# Fitting a minibinder to a globin surface of apolar and charged side chains

The site on this target, a globin domain-containing protein from Gammaproteobacteria, posed a mixed chemical problem. Aromatic, aliphatic and sulfur-containing side chains lay among polar groups and several arginines, so a binder had to cover apolar surface while accommodating charges that are costly to remove from water.

Target sequence: MTQTDLVFQSYGRCCRKDEFFVDFYDFFMSSSEAIRNRFVKTDMAAQRHLLRNGVMQLILVARGMSDRKLRDLGTSHNRHNYDIDPSWYELWLNALVKTVRMHDPEFSPELGEAWRDVMKPGIELIRGAY

Starting minibinder, 87 residues: SDDDNVTKEDIEKLIKEAEKLYKEFARIADEDWKKEVEKAKIILDELKYNFYEYGDTISKELLKEALEMLIDDLEDEIEEVEEEAAQ

The two are predicted to dock like this:
């Protein structure tokens, strides 16, 4: 079973409850005042929907699907924000893995590492989806 | 939860649609497209595996979304092959 298989199945377990996406943004916005300020006027219901689709796109791109849809998803909200602070990337991944740890009863350190490895290729392609 | 609105029959219908598109892509693709054909097969086979083996434990709405993304990707690739053939 590959890391992308593990992550897809983990994500499938996590997404049975909408609270996963609420908890992700709670962790992410708590990690930095700059991040919290970025989302102060954001429609968070719409933002959670974009996260849901964005994570699936990242998983499929890691398996080899075209990144075209991922780029389209990212550019709809953040087309001109190409100089994203590298620390947001790490804070985003930390929030995601912390959320998976909270929601996936099968969580393990190996699964956490798999999530980071699977997300990395697509995140490196996105400039402003944070 | 969106999971209650997606049935096993909905997923099976999307799998059949993805299989039809995969077969068409594989049929029309030349050697230049061989890697894309193989990647699509791998993704399709994985989605089918997860549905049939874990469909009761993972989100059906997530499976639907993944299949729709694959279908859209296959449709785009078929269009690209047809455009190249017309040049």
């Amino acid at each position: 079973m590959t890391q992308t298989d593990l992550v897809f199945q983990s994500y499938g377990r996590c997404c049975r409850k909408d609270e996963f996406f609420v908890d992700f943004y709670d962790f992410f916005m708590s990690s930095s005042e700059a991040i919290r300020n970025r989302f102060v006027k954001t429609d968070m219901a719409a933002q959670r929907h974009l996260l849901r689709n964005g994570v699936m796109q990242l998983i499929l791109v890691a398996r080899g699907m075209s990144d075209r849809k991922l780029r389209d998803l990212g550019t709809s909200h953040n087309r001109h924000n190409y100089d994203i602070d590298p620390s947001w990337y790490e804070l985003w991944l930390n929030a995601l893995v912390k959320t998976v740890r909270m929601h996936d009863p099968e969580f393990s350190p190996e699964l956490g590492e798999a999530w980071r490895d699977v997300m990395k290729p697509g995140i490196e392609l996105i400039r402003g989806a944070y | 939860s969106d999971d209650d609105n997606v049935t096993k029959e909905d997923i099976e219908k999307l799998i059949k649609e993805a299989e039809k598109l995969y077969k068409e892509f594989a049929r029309i693709a030349d050697e230049d497209w061989k890697k894309e054909v193989e990647k699509a097969k791998i993704i399709l086979d994985e989605l089918k595996y997860n549905f049939y083996e874990y469909g009761d434990t993972i989100s059906k709405e997530l499976l639907k979304e993944a299949l729709e993304m694959l279908i859209d990707d296959l449709e785009d690739e078929i269009e690209e092959v047809e455009e190249e053939a017309a040049q």

The starting design met the target mainly through helix 2, helix 3 and the loop between them. A script chose the changes, and each candidate was built from the incumbent, the best design so far, and compared with it. All structures and effects on binding described here were computed, and none was measured.

## Candidate 1: E to L at position 61

Binder E61, on helix 3, only grazed target R52. Leucine was predicted to improve binding, and this candidate became the incumbent. L61 packed against R52, while binder S59 and L62 gained contact with target R16 and C15, respectively. Arginine has a hydrocarbon stem beneath its charged tip, which probably offered leucine a useful surface.

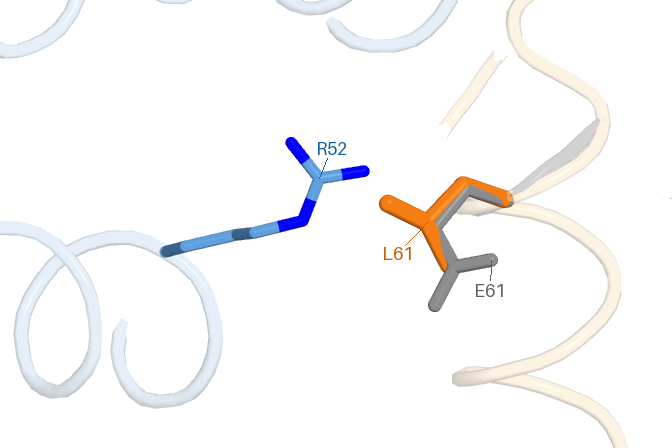
E to L at position 61 beside target R52, with the old side chain gray, the new one orange and target residues blue. Throughout, dashed lines are the polar contacts of just the one model drawn; the text goes by what most predictions agree on, which may be fewer bonds.

## Candidate 2: E to H at position 65

Binder E65, on helix 3, lay against target R52 and formed a salt bridge with it. The change was predicted to impair binding and was dropped. H65 hydrogen-bonded to target N53 instead, apparently a poor trade for the charge pair.

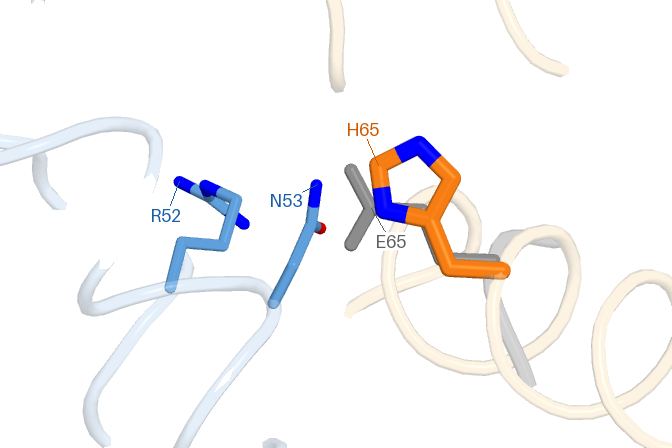
E to H at position 65, with target R52 and N53.

## Candidate 3: I to F at position 43, L to Y at position 62

Binder I43, on helix 2, touched target R63 and M65, while L62, on helix 3, touched target Y11, C15 and M56. Together the changes were predicted to impair binding, and neither was kept. F43 additionally reached target L60, and Y62 added target F8 and G12, with a hydrogen bond to the F8 backbone. However, binder K39, E65 and A66 each lost an earlier packing contact, suggesting that one or both rings displaced their neighbors.

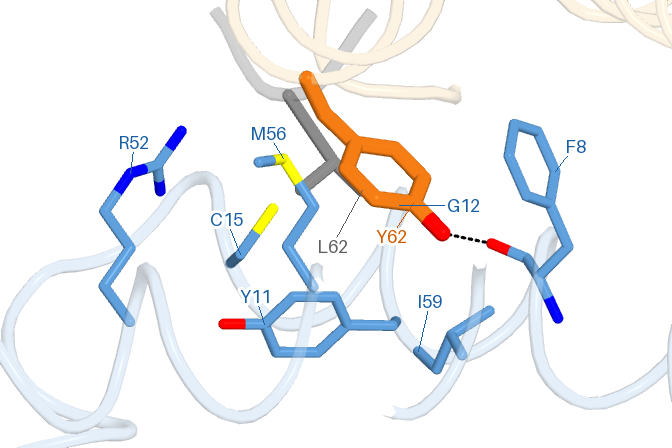
L to Y at position 62, with target F8, Y11, G12, C15 and M56.

## Candidate 4: L to E at position 47, M to Q at position 69

Binder L47, on helix 2, rested on target F8, and M69, on helix 3, spanned target N53, M56, Q57 and L60. Predicted binding was essentially unchanged, so the incumbent stayed. E47 formed a salt bridge with target R63, while Q69 touched target L60 and M65 and hydrogen-bonded to target K69. The new polar interactions may have offset the loss of apolar packing.

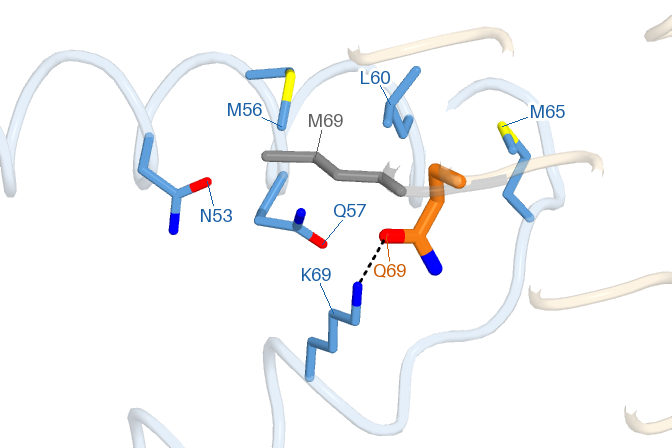
M to Q at position 69, among target N53, M56, Q57, L60, M65 and K69.

## Candidate 5: I to V at position 58

Binder I58, in the connecting loop, sat against target G12. Shortening it by one carbon was predicted to impair binding severely, and isoleucine was retained. V58 made a backbone hydrogen bond to target R16 but no longer packed on G12, and binder S59 lost its packing with target C15 and R16. Glycine has no side chain to meet a partner halfway, so isoleucine's reach may have mattered.

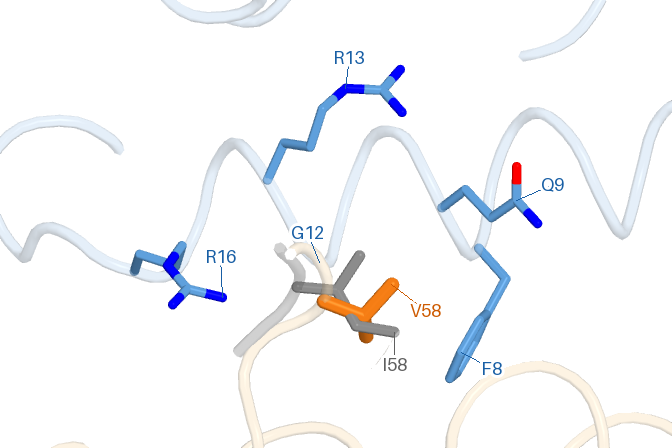
I to V at position 58, with target F8, Q9, G12, R13 and R16.

## Candidate 6: I to T at position 58, D to S at position 72

Binder I58 covered target G12, and D72, on helix 3, formed a salt bridge with target K69. This pair was predicted to impair binding greatly and was discarded. T58 only brushed target G12 and R16, S72 held K69 by a hydrogen bond, and binder N50 and Y54 let go of target Q9. Poorer loop packing, the lost charge pair or both could have been responsible.

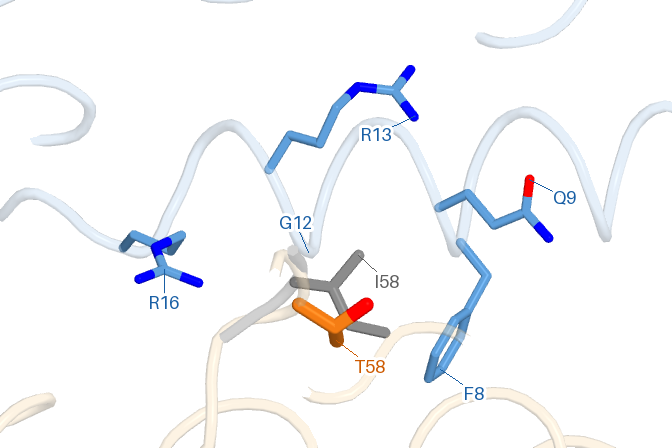
I to T at position 58, near target Q9, G12 and R16.

## Candidate 7: K to D at position 39, E to R at position 46

On binder helix 2, K39 touched target G64, while E46 formed a salt bridge with target R63 but sat near the like charge of target D5. The combination was predicted to improve binding, and both changes were carried forward. D39 still touched G64, and R46 now paired with D5. Turning repulsion into attraction plausibly outweighed the lost R63 bridge, although neither change was tested alone.

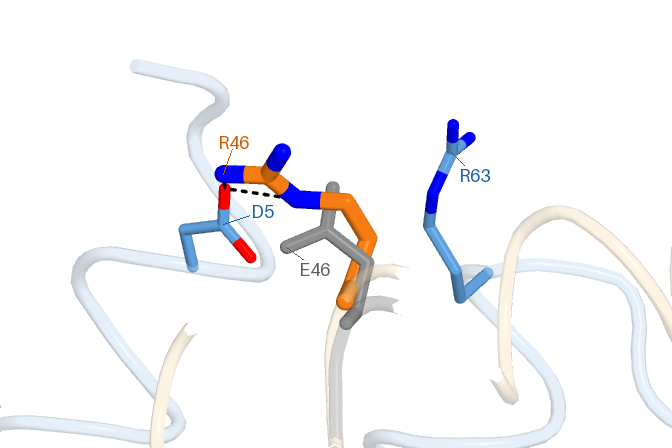
E to R at position 46, with target D5 and R63.

## Candidate 8: I to K at position 42, T to V at position 57

Binder I42, on helix 2, leaned on target R63, and T57, in the loop, made a backbone hydrogen bond to target R16. The changes were predicted to impair binding, leaving the incumbent in place. V57 preserved the backbone bond, whereas K42 found no lasting partner. Lost packing and a positive charge near R63 offered a likely, though unisolated, explanation.

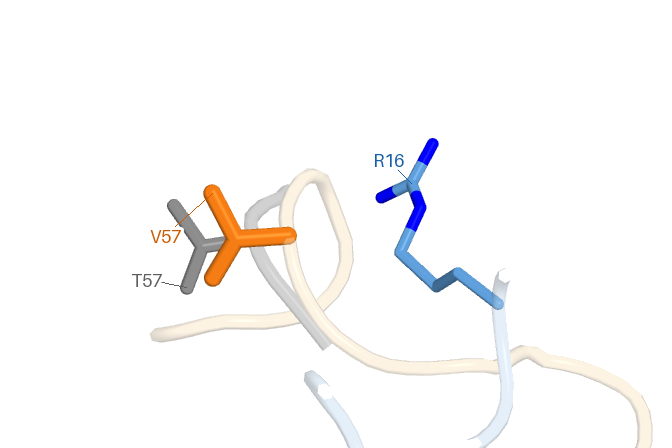
T to V at position 57, beside target R16.

## Candidate 9: L to M at position 47, L to Y at position 62

Binder L47 contacted target F8, and L62 contacted target Y11 and M56. Replacing both was predicted to impair binding, so the leucines stayed. M47 added target L60, and Y62 again spread across F8, G12 and C15 and bonded to the F8 backbone. Binder S59 lost packing on target G12 and C15, and binder A66 left M56. That last loss occurred in both tyrosine candidates, hinting that the rigid ring crowded this region.

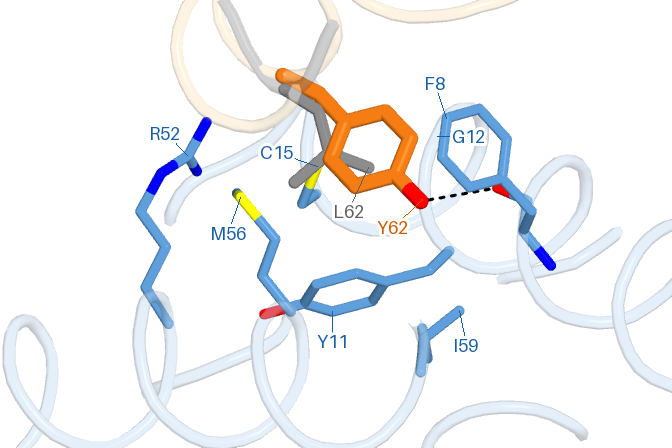
L to Y at position 62, among target F8, Y11, G12, C15 and M56.

## Candidate 10: I to H at position 58

In the incumbent, binder I58 lay across target F8, Q9 and G12. Histidine was predicted to impair binding sharply and was rejected. H58 touched target Q9, G12 and R13, but both it and binder L63 lost F8. Taken with the valine result, this suggested a need for isoleucine's particular shape as well as its apolar character.

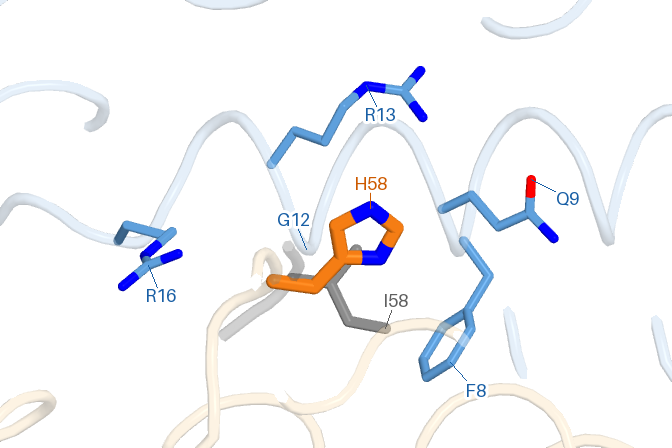
I to H at position 58, with target F8, Q9, G12 and R13.

## Candidate 11: T to V at position 57, L to M at position 62

Binder T57 held target R16 through a backbone hydrogen bond, and L62 packed against target Y11 and M56. This pairing was predicted to improve binding and became the incumbent. V57 kept the bond, while M62 covered target F8, Y11, G12, C15 and M56. Flexible methionine reached the same residues as tyrosine without costing its neighbors their contacts. That probably helped, though a contribution from valine could not be excluded.

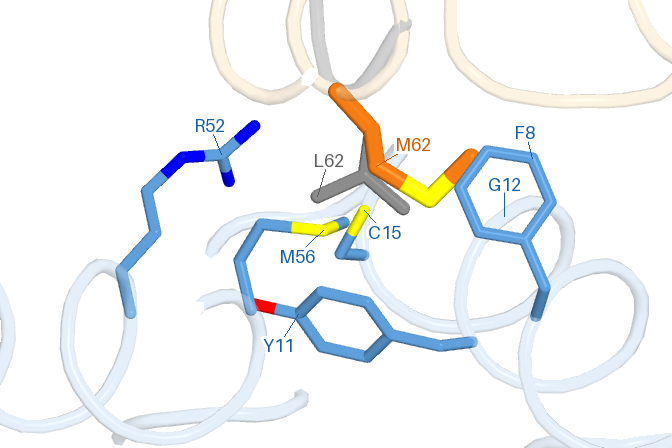
L to M at position 62, with target F8, Y11, G12, C15 and M56.

## Candidate 12: E to W at position 65

Binder E65 still packed and paired with target R52. Tryptophan was predicted to impair binding strongly, and glutamate remained. W65 lay against target H49 and N53 instead, and binder R46 lost its packing on target R63. As with histidine, other contacts seemed unable to replace the salt bridge.

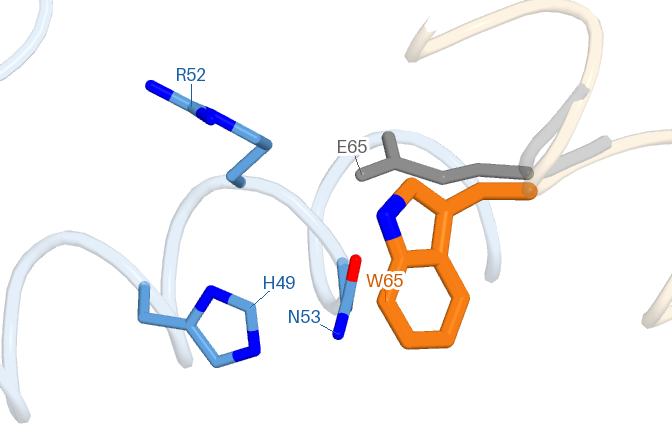
E to W at position 65, with target H49, R52 and N53.

## Candidate 13: Y to Q at position 49, I to V at position 58

Binder Y49, on helix 2, skimmed target Q9, while I58 packed on target Q9 and G12. The two changes were predicted to impair binding by a wide margin and were dropped. Q49 made no stable contact, V58 kept only G12, and binder N50 lost its hydrogen bond to Q9. Valine alone had already been very costly, so it may have accounted for much of this result.

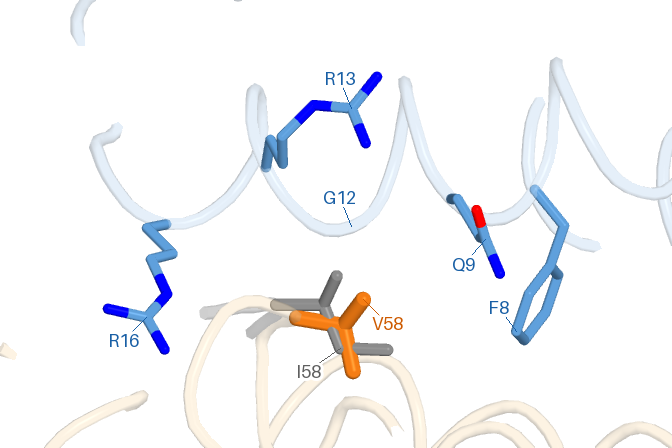
I to V at position 58, near target F8, Q9 and G12.

## Candidate 14: D to L at position 56, V to L at position 57

In the binder's loop, D56 had marginal contact with target R16, and V57 made the backbone hydrogen bond to it. The double leucine was predicted to impair binding heavily and was not adopted. Neither new residue engaged the target consistently. Because a backbone bond disappeared after side chains were changed, the loop may have altered its shape, and removing a negative charge near R16 may also have hurt.

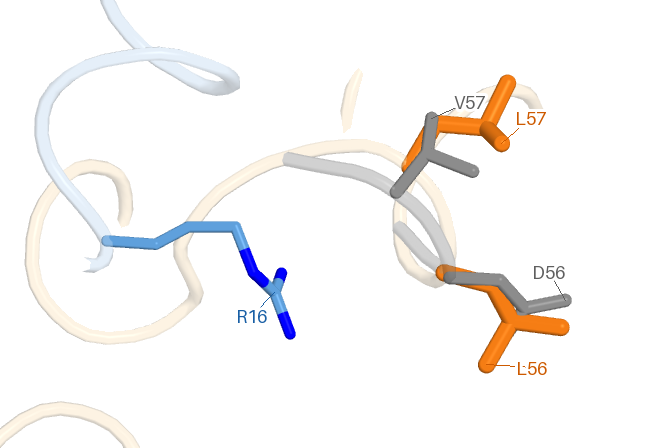
D to L at position 56 and V to L at position 57, beside target R16.

## Candidate 15: V to T at position 57, M to A at position 62

Binder V57 bonded to target R16, and M62 filled the patch of target F8, Y11, G12, C15 and M56. These changes were predicted to impair binding, and the incumbent held. A62 retained only F8, and T57 merely grazed target Q9. The binder also shifted on the target, breaking the bridge from its R46 to target D5. Threonine had supported the R16 bond earlier, so the space left by alanine seemed the likelier cause.

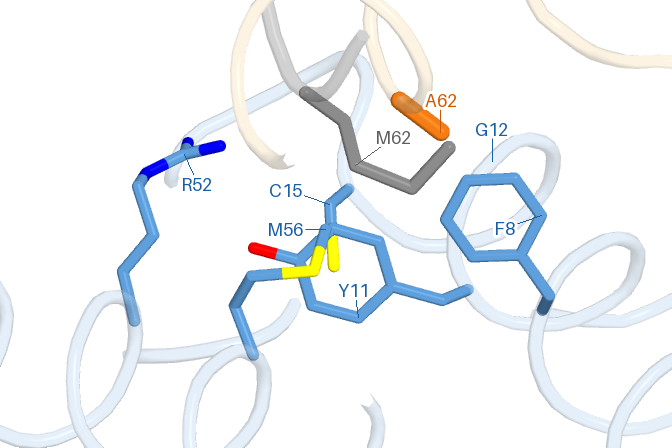
M to A at position 62, with target F8, Y11, G12, C15 and M56.

## Candidate 16: Y to I at position 54, E to H at position 65

Binder Y54, on helix 2, rested on target Q9, and E65 paired with target R52. Changing both was predicted to impair binding severely, so neither change survived. I54 scarcely reached Q9, and H65 touched target R52, N53 and M56, hydrogen-bonding to N53 but forming no salt bridge. Binder N50, V57 and I58 lost their respective contacts with target Q9, R16 and G12. New contacts elsewhere, including a bridge from binder E36 to target R68, apparently did not compensate.

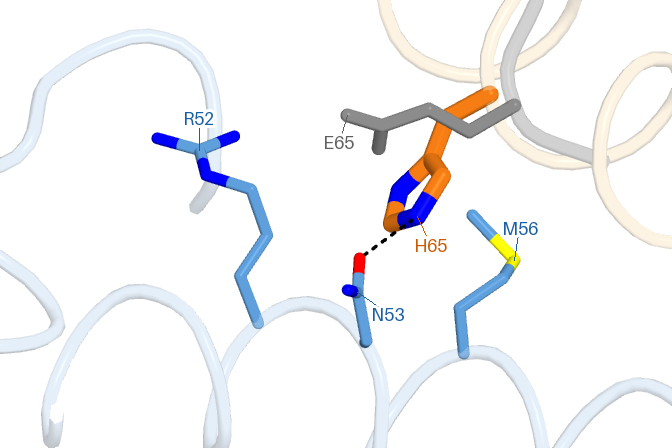
E to H at position 65, with target R52, N53 and M56.

## Candidate 17: Y to T at position 49, M to R at position 62

Binder Y49 lightly touched target Q9, while M62 sat among target F8, Y11, G12, C15 and M56. The pair was predicted to impair binding greatly and was set aside. The binder could not be placed reliably on the target, so no contacts could explain the result. On chemical grounds, burying arginine's charge in that apolar patch was a plausible cause.

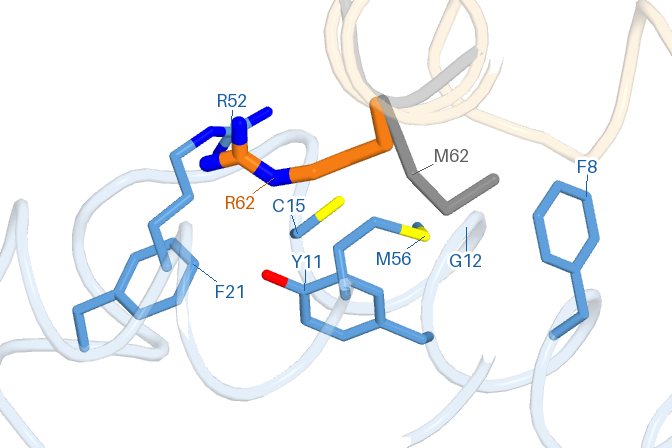
M to R at position 62, overlaid on the incumbent's pose, with target F8, Y11, C15, F21 and M56.

## Candidate 18: L to F at position 61, A to G at position 66

On binder helix 3, L61 lay along target R52, and A66 touched target F8 and M56. The changes were predicted to impair binding and were not kept. F61 still packed on R52, but binder E65 lost its salt bridge there, and G66 made only glancing contact with target M56 and L60. The ring may have disturbed the arginine, while glycine removed a packing methyl group and may have loosened the helix.

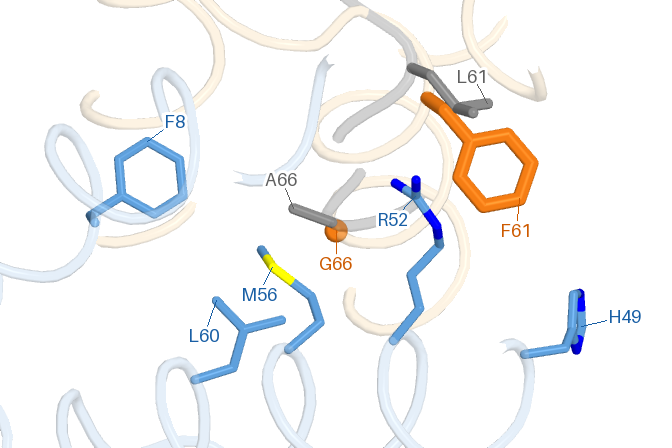
L to F at position 61 and A to G at position 66, with target F8, R52, M56 and L60.

## The final design

The best design overall was candidate 11: SDDDNVTKEDIEKLIKEAEKLYKEFARIADEDWKKEVEDAKIILDRLKYNFYEYGDVISKLMLKEALEMLIDDLEDEIEEVEEEAAQ

It carried K to D at position 39, E to R at position 46, T to V at position 57, E to L at position 61 and L to M at position 62. Together these changes were predicted to improve binding greatly over the start, and the interface was modelled with confidence.

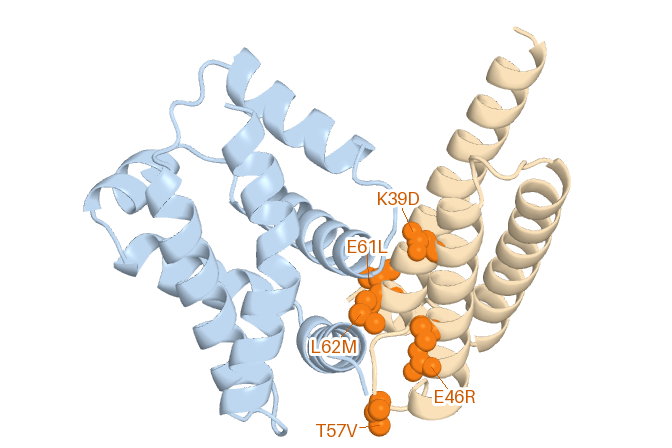
The final complex, with the target pale blue, the binder pale orange and side chains that differ from the start as orange spheres.

## What this target wanted from a binder

The predictions favored a closely fitted apolar center. Binder position 58 was best served by isoleucine against target Q9 and G12, and every candidate that replaced it fared far worse. At position 62, the favored design placed flexible methionine across target F8, Y11, G12, C15 and M56. Binder L47, L63 and A66 also covered target F8, while I43 and M69 extended the packing, although polar residues at positions 47 and 69 were tolerated together.

Around that center, the predictions favored matched charges and supported arginines: glutamate at binder position 65 and leucine at 61 for target R52, and arginine at 46, introduced alongside aspartate at 39, for target D5. The final model also kept binder D72 paired with target K69, binder D76 and E80 with target R68, binder N50 and Y54 on target Q9, and the loop's backbone bonds to target G12 and R16.

The predictions argued most directly against shortening position 58 or making it polar, and against trading the salt bridge at 65 for a ring. Paired changes also counted against tyrosine, alanine or arginine at 62, leucines at 56 and 57, and phenylalanine at 61 with glycine at 66. A larger side chain was generally disfavored when its new contacts came at the expense of its neighbors'.